# Mutations at an antibody interface with Pseudomonas aeruginosa acylphosphatase

The target is acylphosphatase from Pseudomonas aeruginosa: MARICLHAYVGGRVQGVGFRQATREEADRLELDGWVRNLDDGRVEVVWEGEEDRAKALERWLGRGPRHAEVSAVEVEQMPLQGIAGFVVRR

The starting antibody Fv, with heavy (HC) and light (LC) chains each numbered sequentially: VH: EVQLVQSGAEVKKPGESLKISCKGSGYTLDDTFYGWVRQMPGKGLEWMGIIALRNSRIRYSPSFQGQVTISADKSITTAYLQWSSLKASDTAMYYCARWDGDDGDGEYALWGQGTLVTVSS VL: DIVMTQTPLSSPVTLGQPASISCRSSQSLEQFIEDPLLSWLQQRPGQPPRLLIYEVSNRASGVPDRFSGSGAGTDFTLKISRVEAEDVGVYYCMQSVQVPYTFGGGTKVEIK

Co-folded model of the target and the binder:
């Protein structure tokens, strides 16, 4: 199974709703490495890498988010593997 | 105040097993990581691998993959480094290091005191 | 793997004078999406390593302001503006942008 790295910007009502913590929990379940952070413009930024099917599963999850989120946009690009260890919430 | 306390020095023979520990005191955060670093006598530092305390996911240096086992016990904030069959070339100082991801002071902000492992016949 | 190369290997310095240590990476540390995760560690004789600088230029808590880090791309520098006796030891750069994490070979600072 090929490893891929994806990078996304998530827009909508996505800050202050537990989005970063929920993303980390989902990444843990999917065994993905990367990070998630809030941006000053109100978006959430996510980088994740791992097995392709699992990485695509997180992409789909980002379109929904946690219960109190209202996701309006997910801008995703594939990028070279970053070599990140573990999945963390960043500031 | 957080500290890392490693298990004491070990003197072993080739072929014996060994498990050394690194215990963090104080609080833990969701994004706490432990790393292991080898320093052979008179040599520099070598990264061996890292484990996430939260879920025990591990990344090994290719040089150590299959040579050691890294593990953790989240309930006591302890990381372990383990050999199934020691070699004389495993003689070294072994350090653990920890960082807390969210607002930590970068990679490996805290270091243990080291565990000297001596393997000789 | 990213290879980290330090120079000089040994830096004898007169007490009170500046010291400068160079670290060069085999690949740009700025080709990754996040800020360069380049750290500097100090290892005094008989002691464990201690974090001095993280993310190129940020001093860790409790580190005196005579220590400063700078650099970009593949070239990074640690400076000690006025070397004190307690600064004797070996200094290592470390990258943690990509697994496996790697250290430079070390630079020994000593008082001449």
């Amino acid at each position: 199974m090929a490893r891929i790295c994806l990078h996304a910007y998530v827009g909508g009502r996505v800050q202050g709703v537990g989005f970063r913590q929920a993303t980390r929990e989902e990444a843990d379940r999917l065994e993905l490495d990367g990070w998630v952070r809030n941006l000053d413009d109100g978006r959430v930024e996510v980088v994740w890498e791992g097995e392709e099917d699992r990485a695509k599963a997180l992409e789909r999850w980002l379109g929904r988010g946690p219960r109190h989120a209202e996701v309006s946009a997910v801008e995703v690009e594939q990028m070279p593997l970053q070599g990140i260890a573990g999945f963390v919430v960043r500031r | 105040e957080v500290q890392l306390v490693q298990s004491g020095a070990e003197v072993k023979k080739p072929g014996e097993s060994l498990k050394i520990s690194c215990k963090g005191s104080g609080y833990t955060l969701d994004d706490t990581f432990y790393g292991w670093v080898r320093q052979m006598p008179g040599k520099g530092l070598e990264w061996m691998g890292i484990i996430a305390l939260r879920n025990s996911r591990i990344r090994y240096s290719p040089s150590f993959q299959g040579q050691v086992t890294i593990s953790a016990d989240k309930s006591i904030t302890t990381a372990y480094l383990q050999w199934s069959s020691l070699k004389a070339s495993d003689t070294a100082m072994y350090y653990c290091a920890r960082w807390d991801g969210d607002d930590g002071d970068g990679e490996y902000a805290l270091w243990g005191q080291g565990t000297l492992v001596t393997v000789s016949s | 793997d990213i290879v980290m190369t330090q120079t000089p290997l040994s830096s004898p310095v007169t007490l009170g004078q500046p010291a400068s240590i160079s670290c060069r990476s085999s690949q740009s540390l700025e080709q990754f999406i996040e800020d360069p995760l380049l750290s500097w560690l100090q290892q005094r004789p008989g002691q464990p390593p201690r974090l001095l600088i993280y993310e190129v230029s940020n001093r860790a808590s409790g580190v005196p302001d005579r220590f400063s880090g700078s650099g970009a791309g593949t070239d990074f520098t640690l400076k000690i503006s006025r070397v004190e006796a307690e600064d004797v030891g070996v200094y290592y750069c470390m990258q943690s942008v990509q697994v496996p994490y790697t250290f430079g070979g070390g630079t020994k600072v000593e008082i001449k």

All structures are predicted, and each outcome comes from comparing computed interfaces rather than from measurement.

## The heavy-chain loops and neighbouring CDR-L3

Round 1 mutates HC aspartate 31 to tryptophan, and predicted affinity decreases sharply. The aspartate, in CDR-H1, forms a salt bridge with target Arg24, rests against target Val88 and hydrogen bonds to the backbone of target Val89. The variant has no reliable binding pose, probably because a bulky, neutral ring cannot replace the carboxylate. The starting design remains the running best.

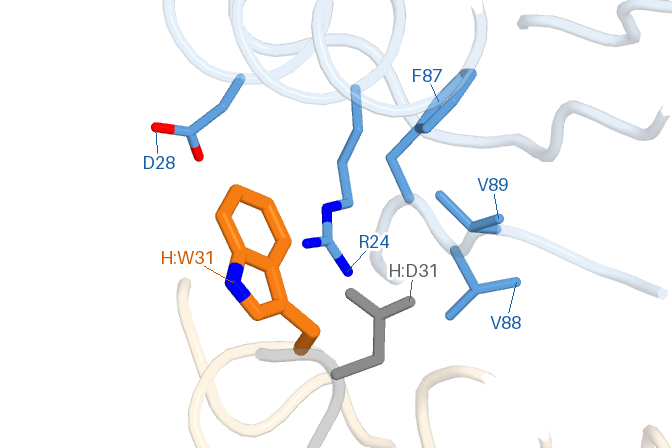
HC aspartate 31 to tryptophan, with the old side chain gray, the new one orange, and target Arg24, Asp28, Phe87, Val88 and Val89 blue. The close-ups each come from a single predicted structure, whose polar contacts are dashed; a bond that most other predictions lack is treated as absent in the text.

Round 2 combines HC isoleucine 50 to methionine with LC glutamine 98 to leucine, and the modelled interface deteriorates greatly. HC Ile50 only grazes target Ala85, as LC Gln98 does target Gln82 and Gly83, yet the variant cannot be placed with confidence. Such light contacts do not explain the loss.

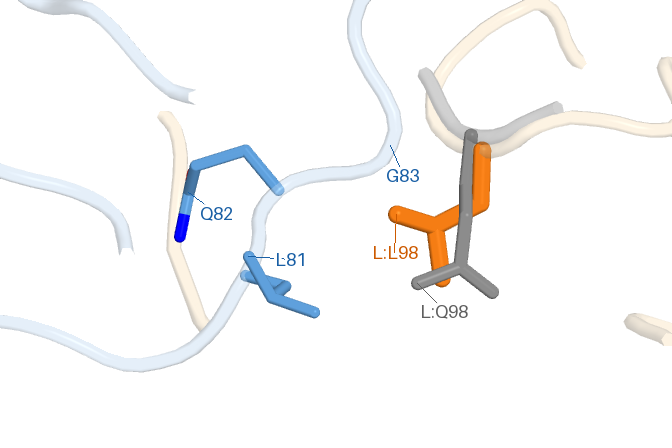
LC glutamine 98 to leucine, overlaid on the earlier pose beside target Leu81, Gln82 and Gly83.

In round 3, HC arginine 57 to histidine and LC valine 97 to serine together decrease predicted affinity. HC Arg57 hydrogen bonds to the backbone of target Glu31 and Leu32 and forms a salt bridge with target Asp33. The shorter, largely neutral histidine reaches only Asp33, through packing and a hydrogen bond. LC Ser97 skims the target as valine does, and LC Val99 gains contact with target Gly83. Lost reach and charge at HC position 57 is a plausible cause, though not an isolated one.

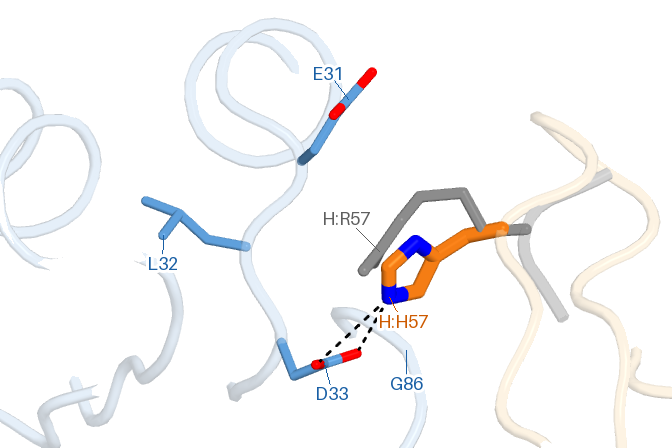
HC arginine 57 to histidine, with target Glu31, Leu32, Asp33 and Gly86.

Round 4 changes HC arginine 59 to isoleucine, with a large decrease in predicted affinity. Although close to the like charge of target Arg3, the arginine pairs with target Asp33, hydrogen bonds to the backbone of target Ile84 and lies against target Ala85. Isoleucine yields no dependable pose, suggesting that hydrophobic packing alone is insufficient here.

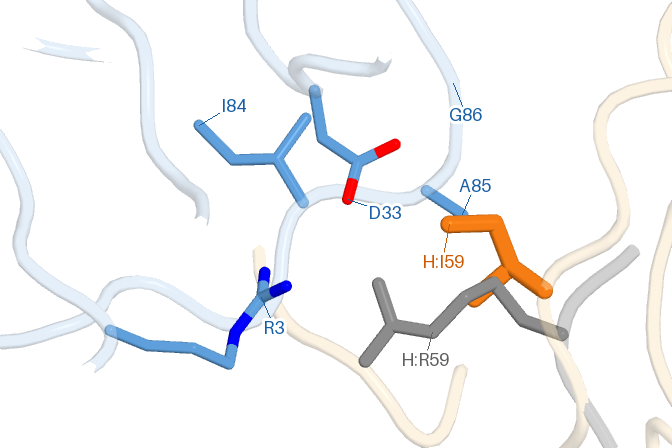
HC arginine 59 to isoleucine, near target Arg3, Asp33, Ile84 and Ala85.

Round 5 pairs HC aspartate 31 to glutamine with HC arginine 54 to isoleucine, and the modelled interface deteriorates severely. HC Arg54 packs against target Arg24, forms a salt bridge with target Asp28 and hydrogen bonds to the backbone of target Phe87. Both mutations remove a charge facing the target helix, which may be why the pose becomes uncertain.

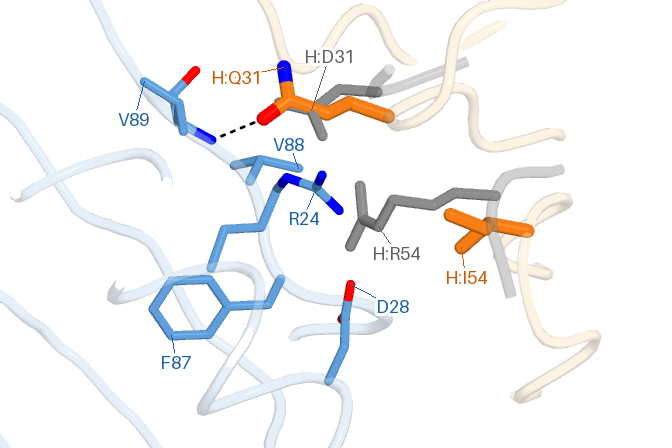
HC aspartate 31 to glutamine and arginine 54 to isoleucine, with target Arg24, Asp28, Phe87 and Val89.

## CDR-L1 and its surroundings

Round 6 introduces LC phenylalanine 32 to leucine and LC valine 97 to leucine, and predicted affinity decreases steeply. LC Phe32 only brushes target Gln82, whereas its replacement packs against target His7 and Met79. LC position 97 stays peripheral. Meanwhile, LC Ile33 loses contact with target His7 and LC Glu34 loses its hydrogen bond to target Trp35, so the new packing may come at the expense of neighbouring residues.

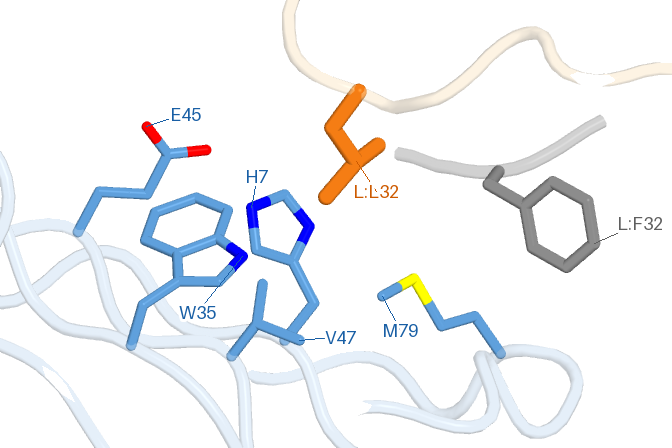
LC phenylalanine 32 to leucine, with the old binder overlaid on the new pose near target His7, Trp35 and Met79.

Round 7 mutates LC leucine 37 to glutamate, and predicted affinity increases. Neither residue makes a persistent target contact, but HC Asp102 gains a salt bridge with target Arg91, and LC Val99 now packs against target Gly83. The benefit appears indirect, perhaps arising from loop positioning or added negative charge near the target's basic C-terminus. This variant becomes the running best.

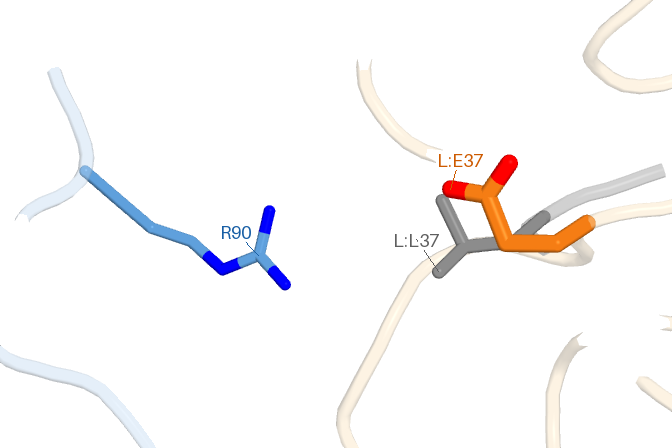
LC leucine 37 to glutamate, shown with target Arg90.

## Contacts around the target helix

In round 8, HC aspartate 31 to isoleucine greatly decreases predicted affinity. Isoleucine keeps none of the aspartate's contacts with target Arg24, Val88 and Val89. Together with the tryptophan and glutamine variants, this points to a need for a compact, negatively charged side chain.

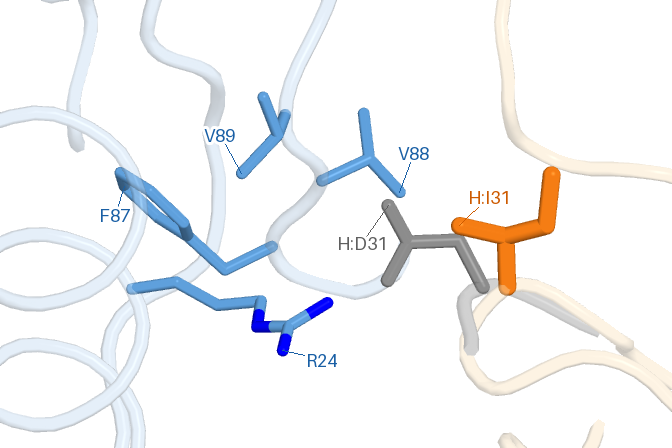
HC aspartate 31 to isoleucine, beside target Arg24, Phe87, Val88 and Val89.

Round 9 combines HC phenylalanine 33 to leucine, HC arginine 57 to tyrosine and LC valine 97 to glutamine. The modelled interface deteriorates markedly, and no trustworthy pose emerges. The mutations remove an aromatic ring lying on target Gly86 and Val88 and a charge paired with target Asp33, while also altering a marginal light-chain contact. Any of these could contribute.

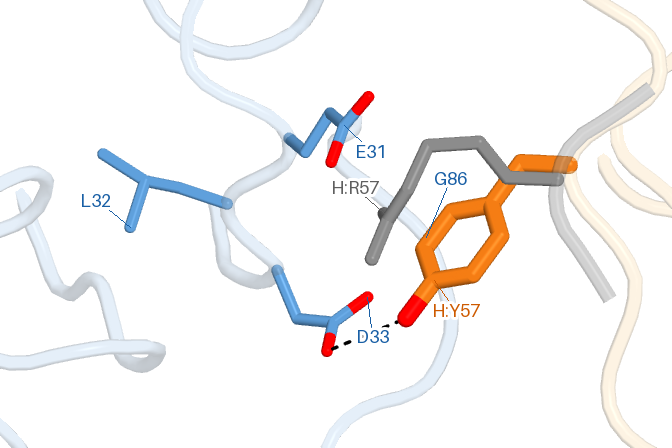
HC arginine 57 to tyrosine, with target Glu31, Leu32, Asp33 and Gly86.

With HC asparagine 55 to tyrosine and LC phenylalanine 32 to leucine, round 10 brings a large decrease in predicted affinity. In the running best, HC Asn55 hydrogen bonds to target Asp28 and LC Phe32 rests on target Gln82. The variant's placement is uncertain. Tyrosine may be too large to preserve the hydrogen bond, but the leucine, also present in round 6, could equally be responsible.

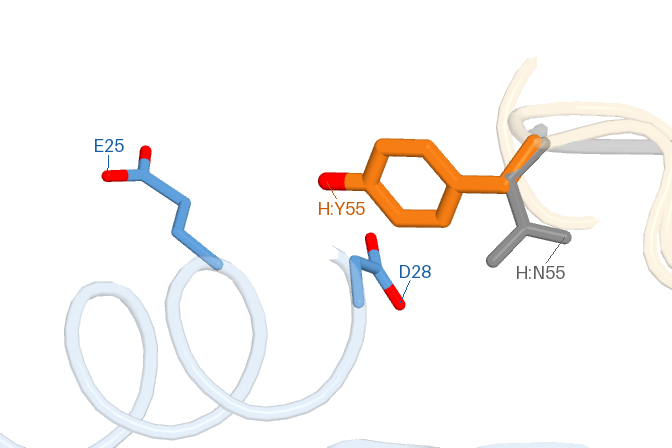
HC asparagine 55 to tyrosine, overlaid on the earlier pose near target Glu25 and Asp28.

Round 11 tests HC arginine 54 to serine with LC phenylalanine 32 to proline, and predicted affinity decreases sharply. No convincing pose is found. Serine lacks the length and charge that let arginine link target Asp28 and Phe87, while proline removes the ring against target Gln82 and may distort CDR-L1. Their effects cannot be separated.

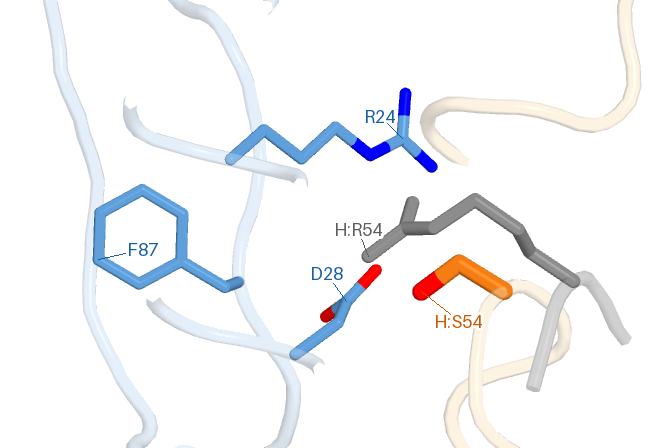
HC arginine 54 to serine, with target Arg24, Asp28 and Phe87.

## The target's C-terminal segment and Asp33

Round 12 changes HC arginine 59 to glutamate, HC aspartate 102 to asparagine and HC aspartate 103 to glutamate. The modelled interface deteriorates severely, leaving the pose unresolved. Glutamate at HC position 59 would be expected to repel target Asp33, and asparagine cannot keep the salt bridge from HC Asp102 to target Arg91. HC Asp103 has no stable contact to lose.

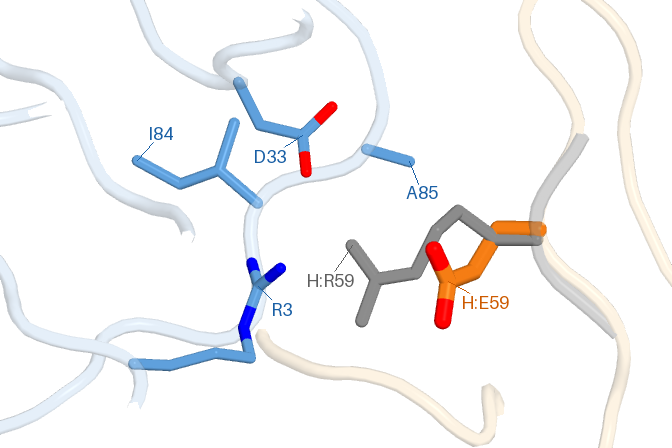
HC arginine 59 to glutamate, overlaid on the earlier pose with target Arg3, Asp33, Ile84 and Ala85.

In round 13, HC aspartate 102 to glutamate, HC aspartate 105 to glutamate and LC tyrosine 101 to phenylalanine greatly decrease predicted affinity. The longer HC Glu102 packs against target Arg90 and Arg91 and hydrogen bonds to the latter's backbone, but the salt bridge disappears. HC position 105 still lacks a lasting contact, and LC position 101 still grazes target Ala85. These conservative mutations are costly as a group, and the contacts do not establish which matters most.

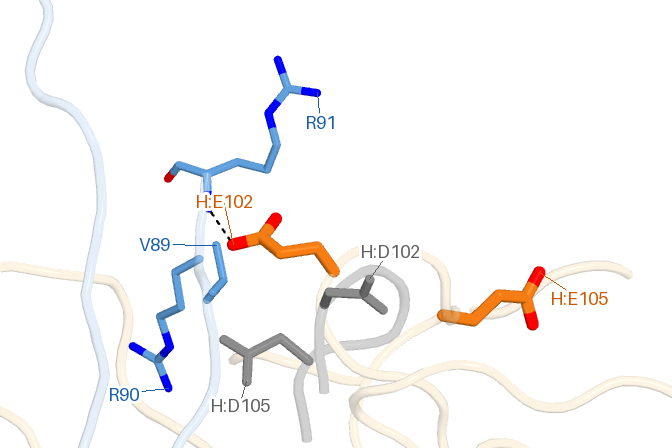
HC aspartates 102 and 105 to glutamate, with target Val89, Arg90 and Arg91.

Round 14 pairs LC glutamine 98 to tyrosine with LC valine 99 to histidine, and the modelled interface deteriorates greatly. LC Val99 fits against target Gly83 and Ala85, with a main-chain hydrogen bond to Gly83, while LC Gln98 skims the same loop. The variant has no reliable pose, possibly because the larger rings prevent this close approach of the backbones.

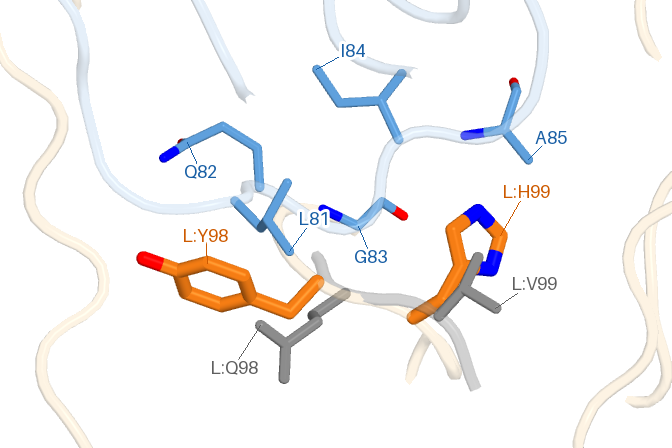
LC glutamine 98 to tyrosine and valine 99 to histidine, along target Leu81 to Ala85.

Round 15 introduces HC arginine 59 to lysine and LC glutamate 34 to isoleucine, and the modelled interface improves. Lysine retains the salt bridge with target Asp33 and the packing on target Ala85, but not the hydrogen bond to target Ile84. LC Ile34 gives up the glutamate's contacts with target Trp35 and Arg90, and HC Asp102 loses its bridge to target Arg91. These losses do not explain the gain, but they suggest that those interactions are dispensable. Both mutations join LC Glu37 in the running best.

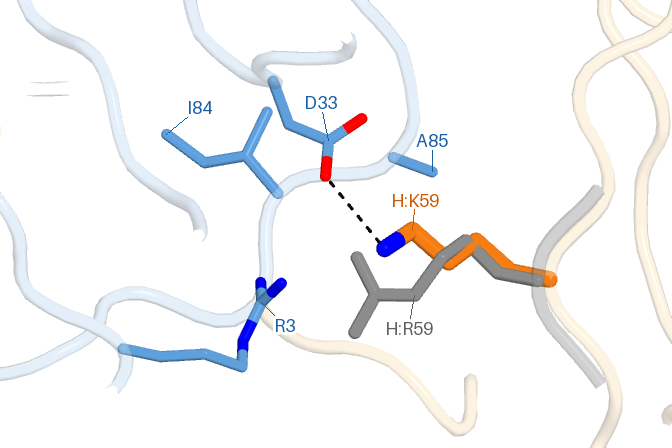
HC arginine 59 to lysine, near target Arg3, Asp33, Ile84 and Ala85.

## CDR-H2 and the light-chain edge

Round 16 combines HC arginine 57 to lysine with the reversions HC lysine 59 to arginine and LC isoleucine 34 to glutamate. Predicted affinity decreases steeply. The reversions restore polar contacts with target Ile84, Trp35 and Arg90. HC Lys57 still pairs with target Asp33 but loses the packing and backbone hydrogen bond at target Glu31. Charge alone may therefore be insufficient at this position, although undoing round 15 confounds the comparison.

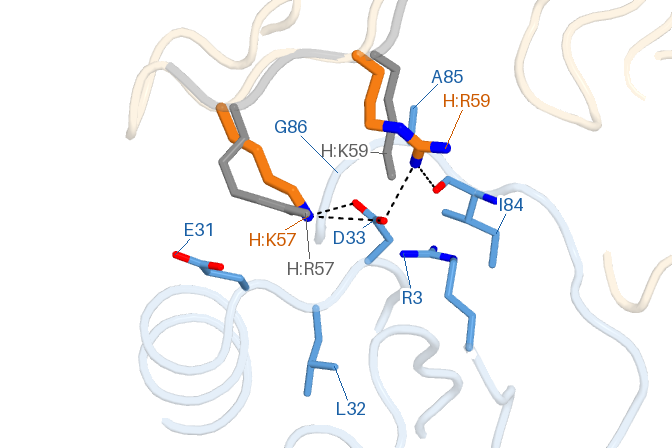
HC lysine 59 to arginine and arginine 57 to lysine, with target Arg3, Glu31, Asp33 and Ile84.

In round 17, HC arginine 57 to lysine accompanies LC tyrosine 101 to glutamate, and the modelled interface deteriorates severely. The variant cannot be positioned reliably. Lysine may again miss target Glu31, while glutamate puts a charge where tyrosine lightly meets the nonpolar target Ala85. Either could be unfavourable.

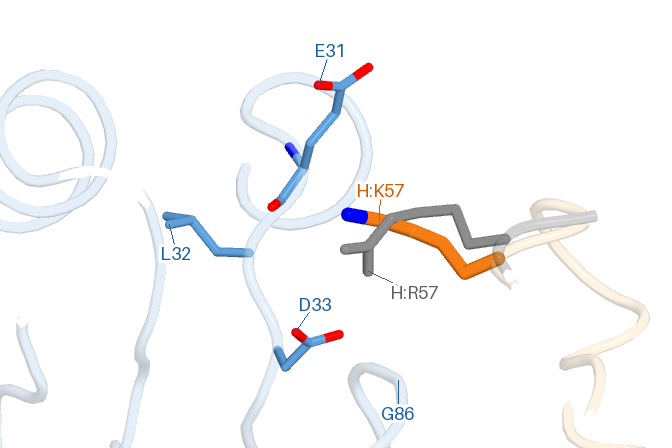
HC arginine 57 to lysine, overlaid on the earlier pose beside target Glu31, Leu32, Asp33 and Gly86.

Round 18 mutates HC alanine 52 to leucine, HC aspartate 103 to arginine and LC glutamine 98 to arginine, and predicted affinity increases. HC Leu52 reaches target Gly86, where alanine makes no lasting contact. LC Arg98 turns a glancing contact into a hydrogen bond with the backbone of target Leu81, and HC Asn55 gains packing against target Asp28. HC Arg103 loses the aspartate's faint contact with target Arg91. The added contacts plausibly account for the gain, though no mutation is tested alone, and all three are kept.

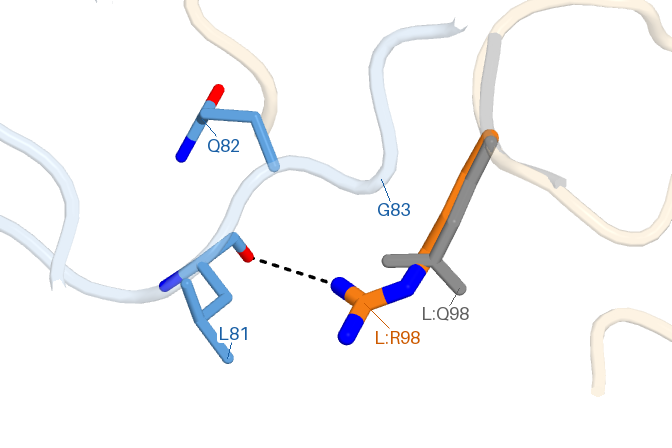
LC glutamine 98 to arginine, with target Leu81, Gln82 and Gly83.

## The interface as a whole

The round 18 design is the overall best, with a confidently modelled interface and far higher predicted affinity than the start. It carries HC Leu52, Lys59 and Arg103 with LC Ile34, Glu37 and Arg98. In this complex, LC Ile34 packs against target Trp35 and Arg90.

Its sequence is: VH: EVQLVQSGAEVKKPGESLKISCKGSGYTLDDTFYGWVRQMPGKGLEWMGIILLRNSRIKYSPSFQGQVTISADKSITTAYLQWSSLKASDTAMYYCARWDGDRGDGEYALWGQGTLVTVSS VL: DIVMTQTPLSSPVTLGQPASISCRSSQSLEQFIIDPELSWLQQRPGQPPRLLIYEVSNRASGVPDRFSGSGAGTDFTLKISRVEAEDVGVYYCMQSVRVPYTFGGGTKVEIK

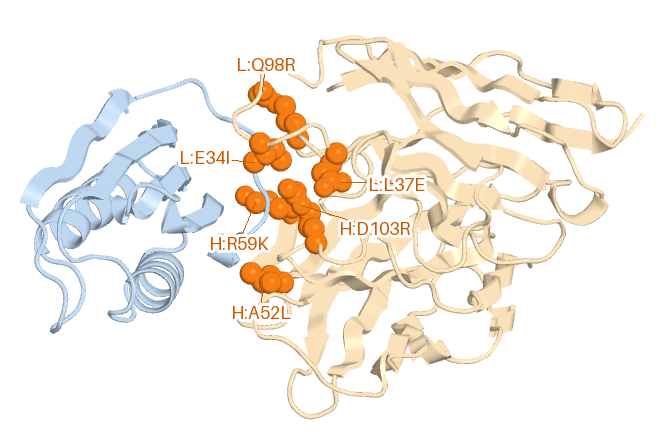
The whole final complex, with the target pale blue, the binder pale orange and side chains that differ from the start as orange spheres.

The predictions favour complementary charges in the heavy chain: aspartates at HC positions 30 and 31 facing target Arg24, HC Arg54 supported by HC Asn55 at target Asp28, and positive residues at HC positions 57 and 59 around target Asp33. Arginine appears preferable at HC position 57, where it also reaches the target backbone, whereas HC position 59 accepts lysine.

They also favour close hydrophobic packing on target Gly83 to Val88 by HC Phe33, Ile50 and Leu52 and LC Val99. LC Ile33, never varied, sits against target Trp35, Val47 and Met79, and LC Arg98 supplies a long hydrogen-bond donor at the edge.

The clearest things to avoid are hydrophobic replacements at HC positions 31 and 59. On the weaker evidence of combined mutations, the predictions also disfavour replacing HC Arg54, HC Arg57 or LC Phe32, and placing rings at LC positions 98 and 99.